# Tuning a nanobody against a DUF1440 domain-containing protein

The surface this nanobody covers is a patchwork of loops and helices, with acidic side chains, a few basic ones, several prolines and exposed backbone. It belongs to the target, a DUF1440 domain-containing protein from Actinomycetes.

Target sequence: MSDHATMSELLHRPSRPSRSGLAGTVSAGLIAGVLATMAKGRAEAWLQPVAERVWPPTDAEKRVPGADPADHPENMPPSEIAERAVTAVDRDEADDADLVGAVGAQLHWGMGLGFAAAYAVAAGRYPRLRFGLGAPAGLALYAATHGSTLPMAGLQPRPWKMPPAAVAWEVGSHVVYGMALEALLRQQARYTR

Starting nanobody: QVQLQESGGGLVQAGGSLRLSCAASGYTGSISSDGWYRQAPGKEREFVAAISWNGRTNYADSVKGRFTISRDNAKNTVYLQMNSLKPEDTAVYYCAALVYGDGYKEYWGQGTQVTVSS

This is the structural model for those sequences.
Amino acid sequence: MSDHATMSELLHRPSRPSRSGLAGTVSAGLIAGVLATMAKGRAEAWLQPVAERVWPPTDAEKRVPGADPADHPENMPPSEIAERAVTAVDRDEADDADLVGAVGAQLHWGMGLGFAAAYAVAAGRYPRLRFGLGAPAGLALYAATHGSTLPMAGLQPRPWKMPPAAVAWEVGSHVVYGMALEALLRQQARYTR
Amino acid sequence: QVQLQESGGGLVQAGGSLRLSCAASGYTGSISSDGWYRQAPGKEREFVAAISWNGRTNYADSVKGRFTISRDNAKNTVYLQMNSLKPEDTAVYYCAALVYGDGYKEYWGQGTQVTVSS
């Protein structure tokens, strides 16, 4: 048998890029990021009512920024960022709830996909970051956002000033995100060795 | 100890305006939010408006567009500007503060009567 691939083999051979290439790594991160962001949303929807049964929030606690995505989605950081950004461009457009909602959704997905791409690149350079099946990556995202940048920007309180149920479902959803992201990246890596 | 005192209530014609004030004293700990609630005779107390420490506001659907909550941090005072008042707005209005210290605590004023005549 010849070492040359036949024309049929060349036309049907999967054209998968190497994971060592920057473009391939970013693409793998974005694909995994879509699914991990969906998994995080599912986890939030399930974890929030569970955590709230253990630590029932008061009516006032549910209105704390970031505390209640189910009943107060307008108080969540992506919605607040969207409102501030639209106001900065055009105050009259800030009253358009459909526009602010669309911008907030884009920011939410952009953050999930952006972190996933950054994690894929960083984990390629520093394989130790992949330790713990992705849970540490999810916790690092939680610490970098809800533990620091979001409170510093005035978008929600620091975690110790959040209602306890909100800390629980938020940490849990970020762990799910990190684990889903890492699992999907590992699955993709099997095709590019 | 935190004490809240409402003022500015009274009798007003339908379509009129009132401005409620809630002055806080004895503050300790971190204020998470200030809010207004109301209770009409024979009804449960209901949420009206809140303002969080970062300036985020929330309104009940029944008052959205007519009422505006604001806060003056220098005076430790929260305001409720009530415009386009309706007889259905007749109630005792209470201010409340959610304060974080050793856990969350809610503090309530004694209330101020608002009566809207036809």

Every structure and outcome here comes from computational prediction, and none is confirmed by experiment. Residues are numbered sequentially along each chain, without an antibody numbering scheme. Each design makes mutations in the incumbent, the best nanobody so far, and is compared with it.

## 1. Tyr100Arg and Tyr104Val

Both CDR3 tyrosines rest against target Lys161. Tyr100 hydrogen-bonds to the backbone of target Trp160, and Tyr104 to that of Lys161 while touching target Glu61 and Pro163. The design ranks far lower and has no reliable pose. Lost aromatic packing or a positive charge near Lys161 could be responsible.

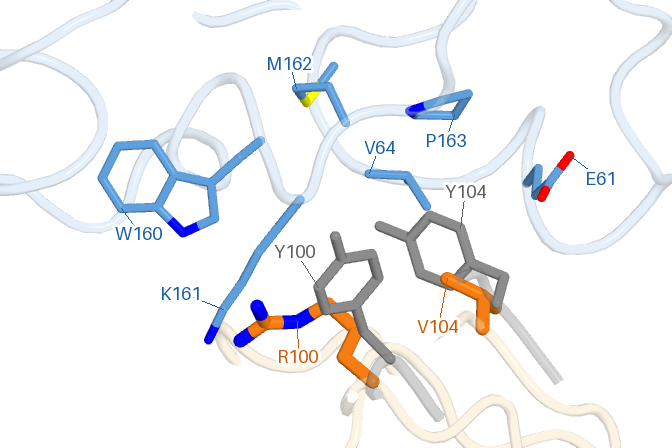
Tyr100Arg and Tyr104Val on the incumbent's pose, with old side chains gray, new ones orange and target residues, including Trp160 and Lys161, blue. Each close-up shows one of several predicted models, with close polar atoms joined by dashes; some don't hold up in repeat predictions, and the text doesn't count them.

## 2. Ser30Pro and Ser32Asp

In CDR1, Ser30 hydrogen-bonds to target Lys161, and Ser32 grazes target Val64. Predicted affinity decreases sharply, and the nanobody's placement becomes uncertain. Proline removes a hydroxyl and may distort the loop, while aspartate may sit poorly beside a valine.

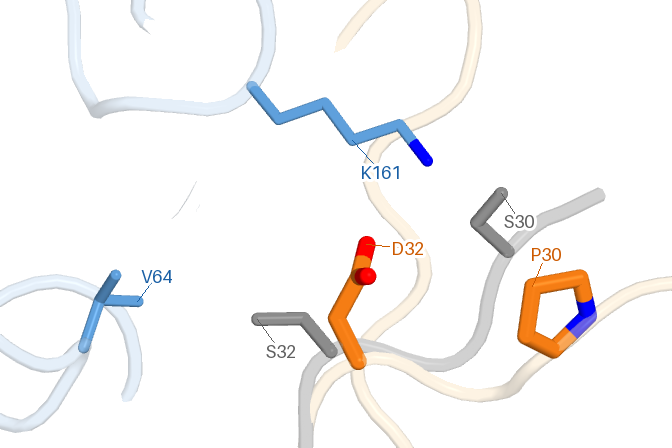
Ser30Pro and Ser32Asp on the incumbent's pose, with target Val64 and Lys161.

## 3. Asn54Glu and Arg56Gln

In CDR2, Asn54 hydrogen-bonds to the backbone of target Gly154. Arg56 forms a salt bridge with target Glu83, lies against Glu74 and Glu80, and hydrogen-bonds to Asn75 and the Glu74 backbone. The result is a large predicted loss, with no dependable pose. Removing a positive charge and adding a negative one probably suits this acidic patch badly.

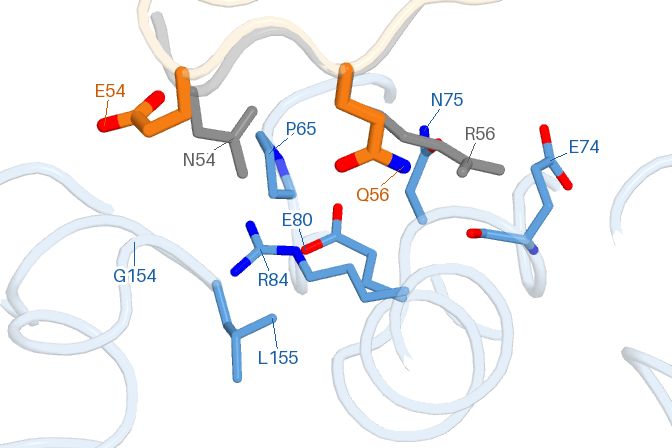
Asn54Glu and Arg56Gln on the incumbent's pose, with target Glu74, Glu80 and Gly154.

## 4. Arg56Phe and Leu98Phe

Arg56 engages the acidic patch, while Leu98 in CDR3 sits against target Ala60 and Glu61. This design ranks far lower, and its contacts cannot be trusted. Phenylalanine cannot reproduce arginine's polar bonds, and it may be too bulky at position 98.

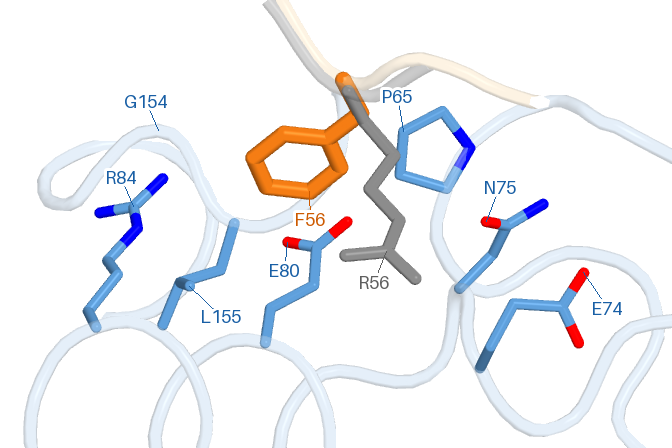
Arg56Phe on the incumbent's pose, with target Glu74, Asn75 and Glu80.

## 5. Gly29Val and Ser52Thr

Gly29 in CDR1 has no consistent target contact, and Ser52 in CDR2 touches target Pro65. Predicted affinity decreases steeply, with no clear pose to explain why. Both new side chains branch close to the backbone, which might strain the loops.

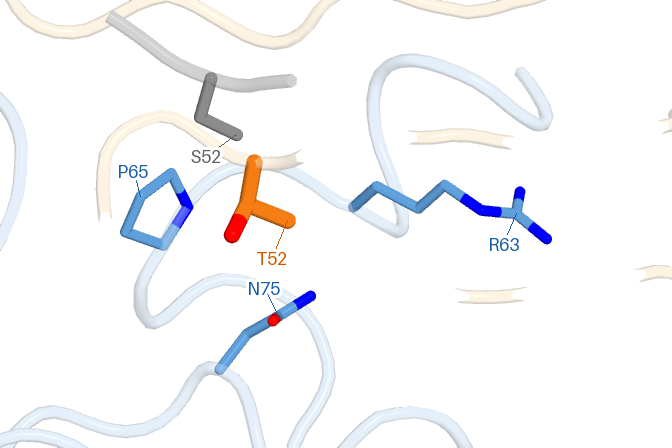
Ser52Thr with target Arg63, Pro65 and Asn75.

## 6. Trp53Ser and Asn54Ser

Trp53 in CDR2 lies across target Gly154, Gln156 and Pro157, and Asn54 bonds to the same loop. The predicted loss is large, and no convincing pose emerges. Serine is probably too small to replace the broad tryptophan ring, and it may not reach asparagine's backbone partner.

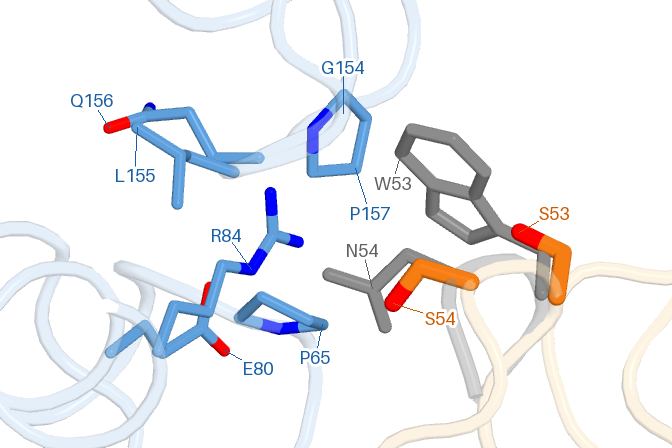
Trp53Ser and Asn54Ser on the incumbent's pose, with target Gly154, Gln156 and Pro157.

## 7. Ser32Thr and Leu98Asp

Ser32 brushes target Val64, and Leu98 covers target Ala60 and Glu61. The pair ranks far lower, leaving the binding geometry unresolved. Aspartate would exchange hydrophobic packing for a negative charge beside Glu61, a plausible penalty, although threonine may contribute too.

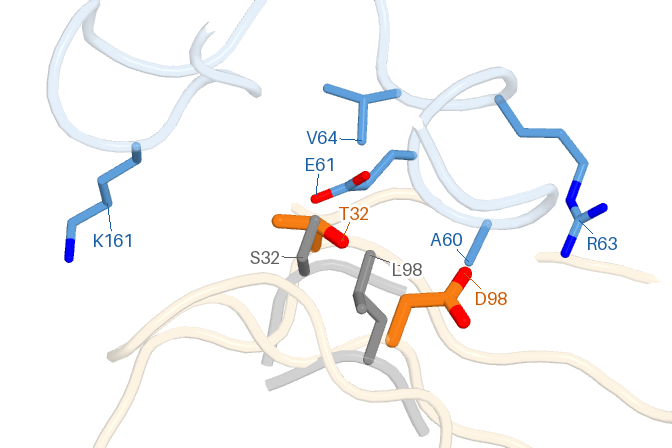
Ser32Thr and Leu98Asp with target Ala60, Glu61 and Val64.

## 8. Asn54Lys and Arg56Asn

Asn54 holds the backbone of target Gly154, and Arg56 reaches target Glu83. Predicted affinity decreases greatly, and the pose is unreliable. The loop keeps its net charge, which suggests that the position and shape of the charged side chain matter.

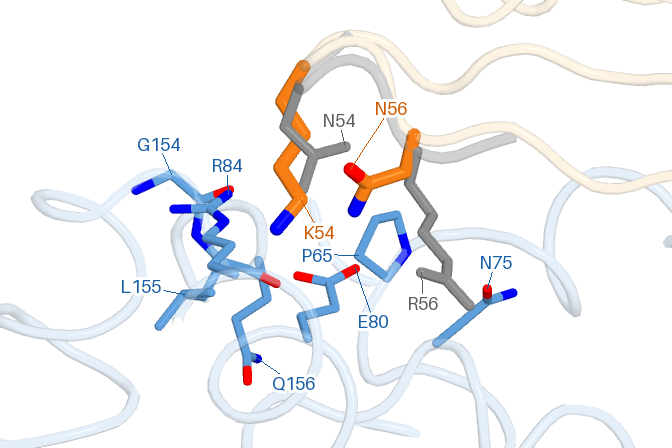
Asn54Lys and Arg56Asn on the incumbent's pose, with target Asn75, Glu80 and Gly154.

## 9. Asn54Tyr and Leu98Tyr

Tyrosines replace Asn54, the partner of target Gly154, and Leu98, which meets target Ala60 and Glu61. A large predicted loss follows, without a well-defined pose. One or both sites may lack room for a ring.

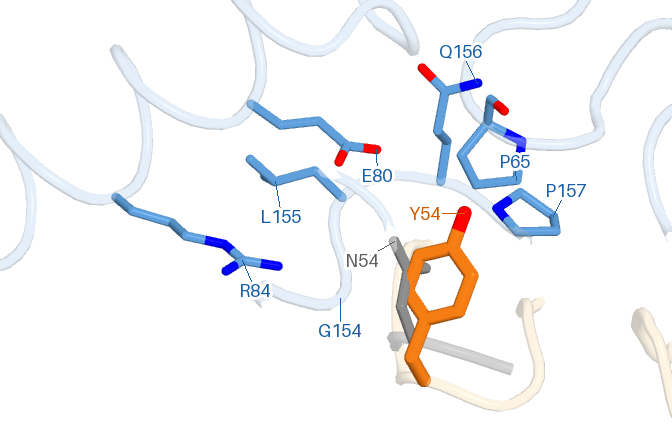
Asn54Tyr on the incumbent's pose, with target Pro65, Gly154 and Leu155.

## 10. Trp53Asn and Arg56Thr

Trp53 covers the target loop around Pro157, and Arg56 spans the acidic patch. The design ranks far lower and cannot be placed with confidence. Shortening both side chains probably strips CDR2 of much of its packing as well as its salt bridge.

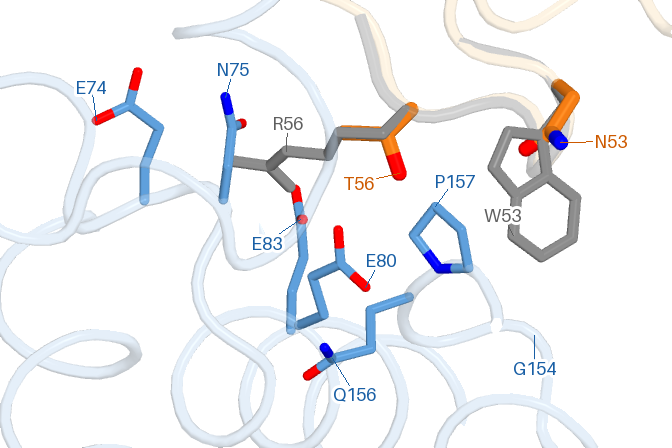
Trp53Asn and Arg56Thr on the incumbent's pose, with target Glu74, Glu83 and Pro157.

## 11. Arg56Tyr and Tyr100Glu

Arg56 pairs with target Glu83, while Tyr100 contacts target Trp160 and Lys161. Predicted affinity decreases sharply, with no trustworthy pose. Any attraction between the new glutamate and Lys161 apparently fails to repay what the two mutations remove.

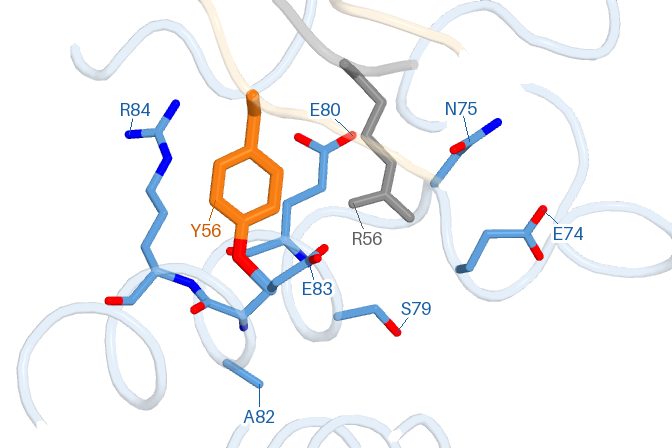
Arg56Tyr with target Glu74, Asn75, Glu80 and Glu83.

## 12. Ser32Gly and Tyr104Arg

Ser32 only skims target Val64, whereas Tyr104 contacts target Glu61, Lys161 and Pro163. The design ranks lower, so the starting nanobody remains the incumbent.

Gly32 has no lasting contact. Arg104 forms a salt bridge with target Glu61 and rests on Pro163 and Pro164, while binder Tyr100 shifts its hydrogen bond from the backbone of target Trp160 to that of Lys161. The salt bridge may be outweighed by a more flexible CDR1 or the lost tyrosine contacts.

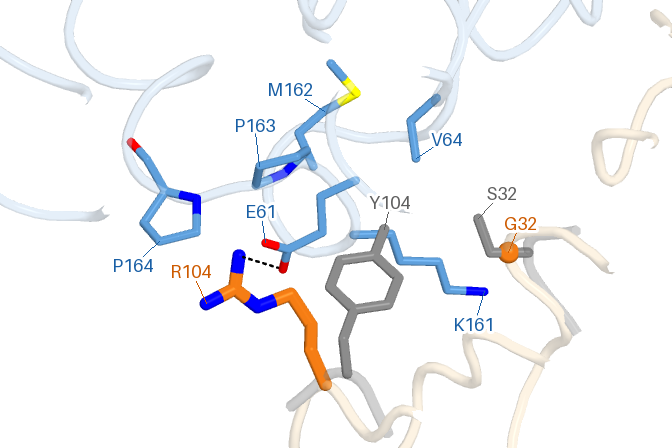
Ser32Gly and Tyr104Arg with target Glu61, Val64, Pro163 and Pro164.

## 13. Asn58Gln and Tyr104Arg

Asn58 in CDR2 leans on target Arg63 and hydrogen-bonds to Glu74 and Asn75. Tyr104 lies against target Glu61, Lys161 and Pro163. This design ranks higher and becomes the incumbent, carrying both mutations forward.

Gln58 keeps the Arg63 packing and the Asn75 bond, but trades the Glu74 bond for one to the backbone of target Arg63. Arg104 makes no consistent contact here. Binder Tyr37 gains packing against target Asp59, while binder Arg56 loses its packing on target Glu74 and binder Tyr100 its bond to target Trp160. Since Tyr104Arg also appears in design 12, glutamine's longer reach is a plausible explanation, though neither mutation is tested alone.

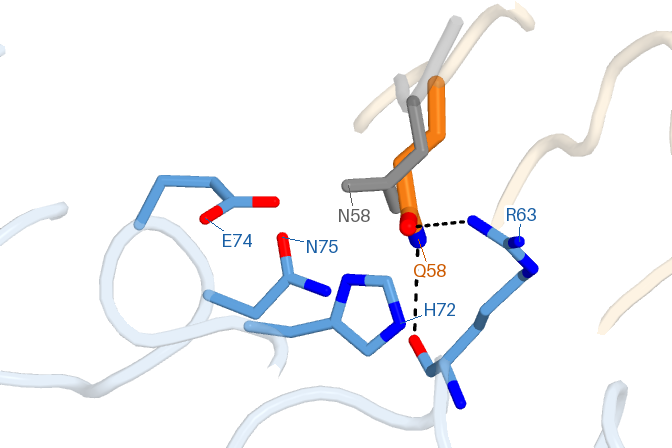
Asn58Gln with target Arg63, Glu74 and Asn75.

## 14. Ala50Leu and Tyr100Leu

Ala50 in CDR2 has no stable target contact, and Tyr100 now just rests against target Lys161. Predicted affinity increases, and both leucines join the incumbent.

Leu50 reaches target Ala60 and Arg63, and Leu100 lies along target Lys161, Met162 and Pro163. Binder Arg104 gains a hydrogen bond to the backbone of target Pro56, and in this incumbent it also pairs with Glu61 and touches Pro164. The leucines probably improve the fit by filling space, but their shares cannot be separated.

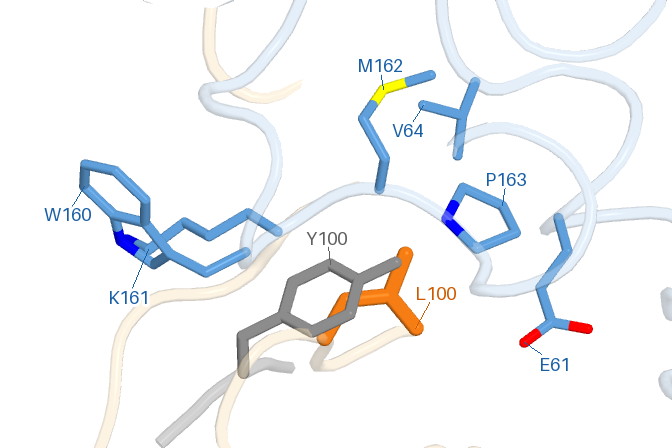
Tyr100Leu with target Lys161, Met162 and Pro163.

## 15. Trp53Ser and Gln58Asn

Trp53 covers target Gly154, Gln156 and Pro157, and Gln58 links target Arg63 and Asn75. The outcome is a large predicted loss.

Ser53 scarcely reaches target Pro157 and Lys161, and Asn58 keeps only the bond to the Arg63 backbone. Binder Ser32 and Asn54 pick up contacts with target Lys161 and Gln156, respectively, but binder Ser30, Tyr37 and Leu50 all give some up. Every design that replaces Trp53 fares badly, which suggests that its ring matters, although it never changes alone.

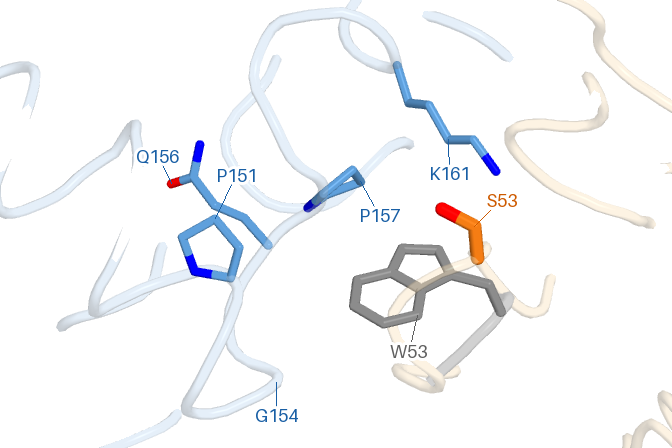
Trp53Ser with target Gly154, Gln156, Pro157 and Lys161.

## 16. Ser30Glu and Gln58Asp

Ser30 hydrogen-bonds to target Lys161, and Gln58 to target Asn75 and the Arg63 backbone. The design ranks lower than the incumbent.

Salt bridges form from Glu30 to target Lys161, from Asp58 to target Arg63, and from binder Arg56 to target Glu80. However, Asp58 loses glutamine's hydrogen bonds and sits close to the negative charge of target Glu74. That repulsion, with the cost of drawing charged groups out of water, may outweigh the new pairings.

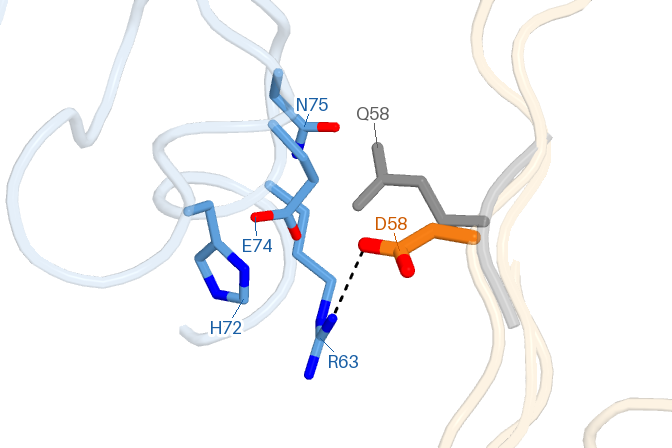
Gln58Asp with target Arg63, Glu74 and Asn75.

## 17. Gln58Asp and Arg104Tyr

Gln58 bridges target Arg63 and Asn75, while Arg104 contacts target Pro56, Glu61 and Pro164. Predicted affinity decreases greatly, and the pose is too uncertain to interpret. Losing the Glu61 salt bridge may compound repulsion between Asp58 and target Glu74.

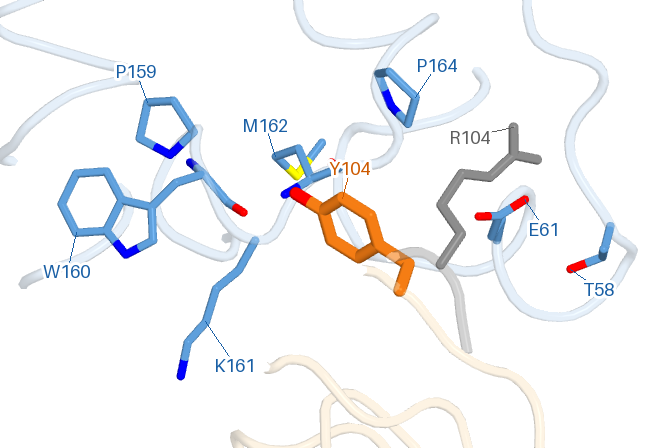
Arg104Tyr on the incumbent's pose, with target Glu61, Lys161 and Pro164.

## 18. Gln58Asn and Arg104Tyr

These mutations restore two starting residues while keeping Leu50 and Leu100. They remove the glutamine at target Arg63 and Asn75 and the arginine at target Pro56 and Glu61. The design ranks far lower, with no secure pose. The leucines therefore seem to need Gln58, Arg104 or both: residues that support a pose in the starting nanobody may not do so once their surroundings change.

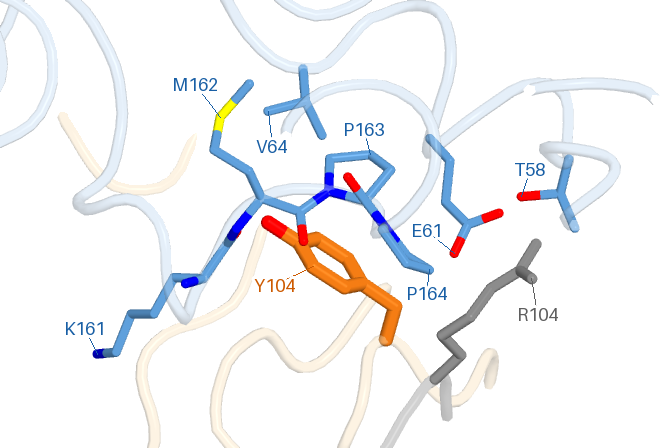
Arg104Tyr on the incumbent's pose, with target Glu61, Pro163 and Pro164.

## What this target wants from a binder

The best nanobody overall is design 14, which carries Ala50Leu, Asn58Gln, Tyr100Leu and Tyr104Arg. It ranks far higher than the start, and its interface is predicted with moderate confidence.

Final nanobody: QVQLQESGGGLVQAGGSLRLSCAASGYTGSISSDGWYRQAPGKEREFVALISWNGRTQYADSVKGRFTISRDNAKNTVYLQMNSLKPEDTAVYYCAALVLGDGRKEYWGQGTQVTVSS

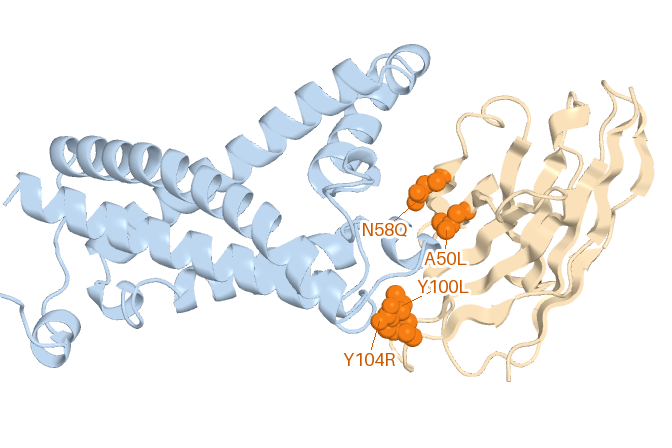
The whole final complex, with the target pale blue, the binder pale orange and side chains that differ from the start as orange spheres.

In CDR2, the predictions favor a broad aromatic ring at 53 and a compact amide at 54, both against the target loop around Gly154. They favor arginine at 56 for the acidic patch, and a long, neutral glutamine at 58 between target Arg63 and Asn75.

Leucines at binder positions 50 and 98 suit the target helix around Ala60, and another at 100 suits the target stretch from Lys161 to Pro163. Alongside them, binder Arg104 pairs with target Glu61. Binder Ser30, Tyr37 and Glu106 add hydrogen bonds to target Lys161, Asp59 and Thr58, respectively, and framework Phe47 rests on target Arg63.

Because the mutations come in pairs, lessons about single positions remain inferences. With that caution, the predictions disfavor shrinking binder Trp53, replacing Asn54 or Arg56, putting aspartate at 58 or 98, or putting a ring at 98. They favor close packing and well-placed hydrogen bonds over simply adding salt bridges.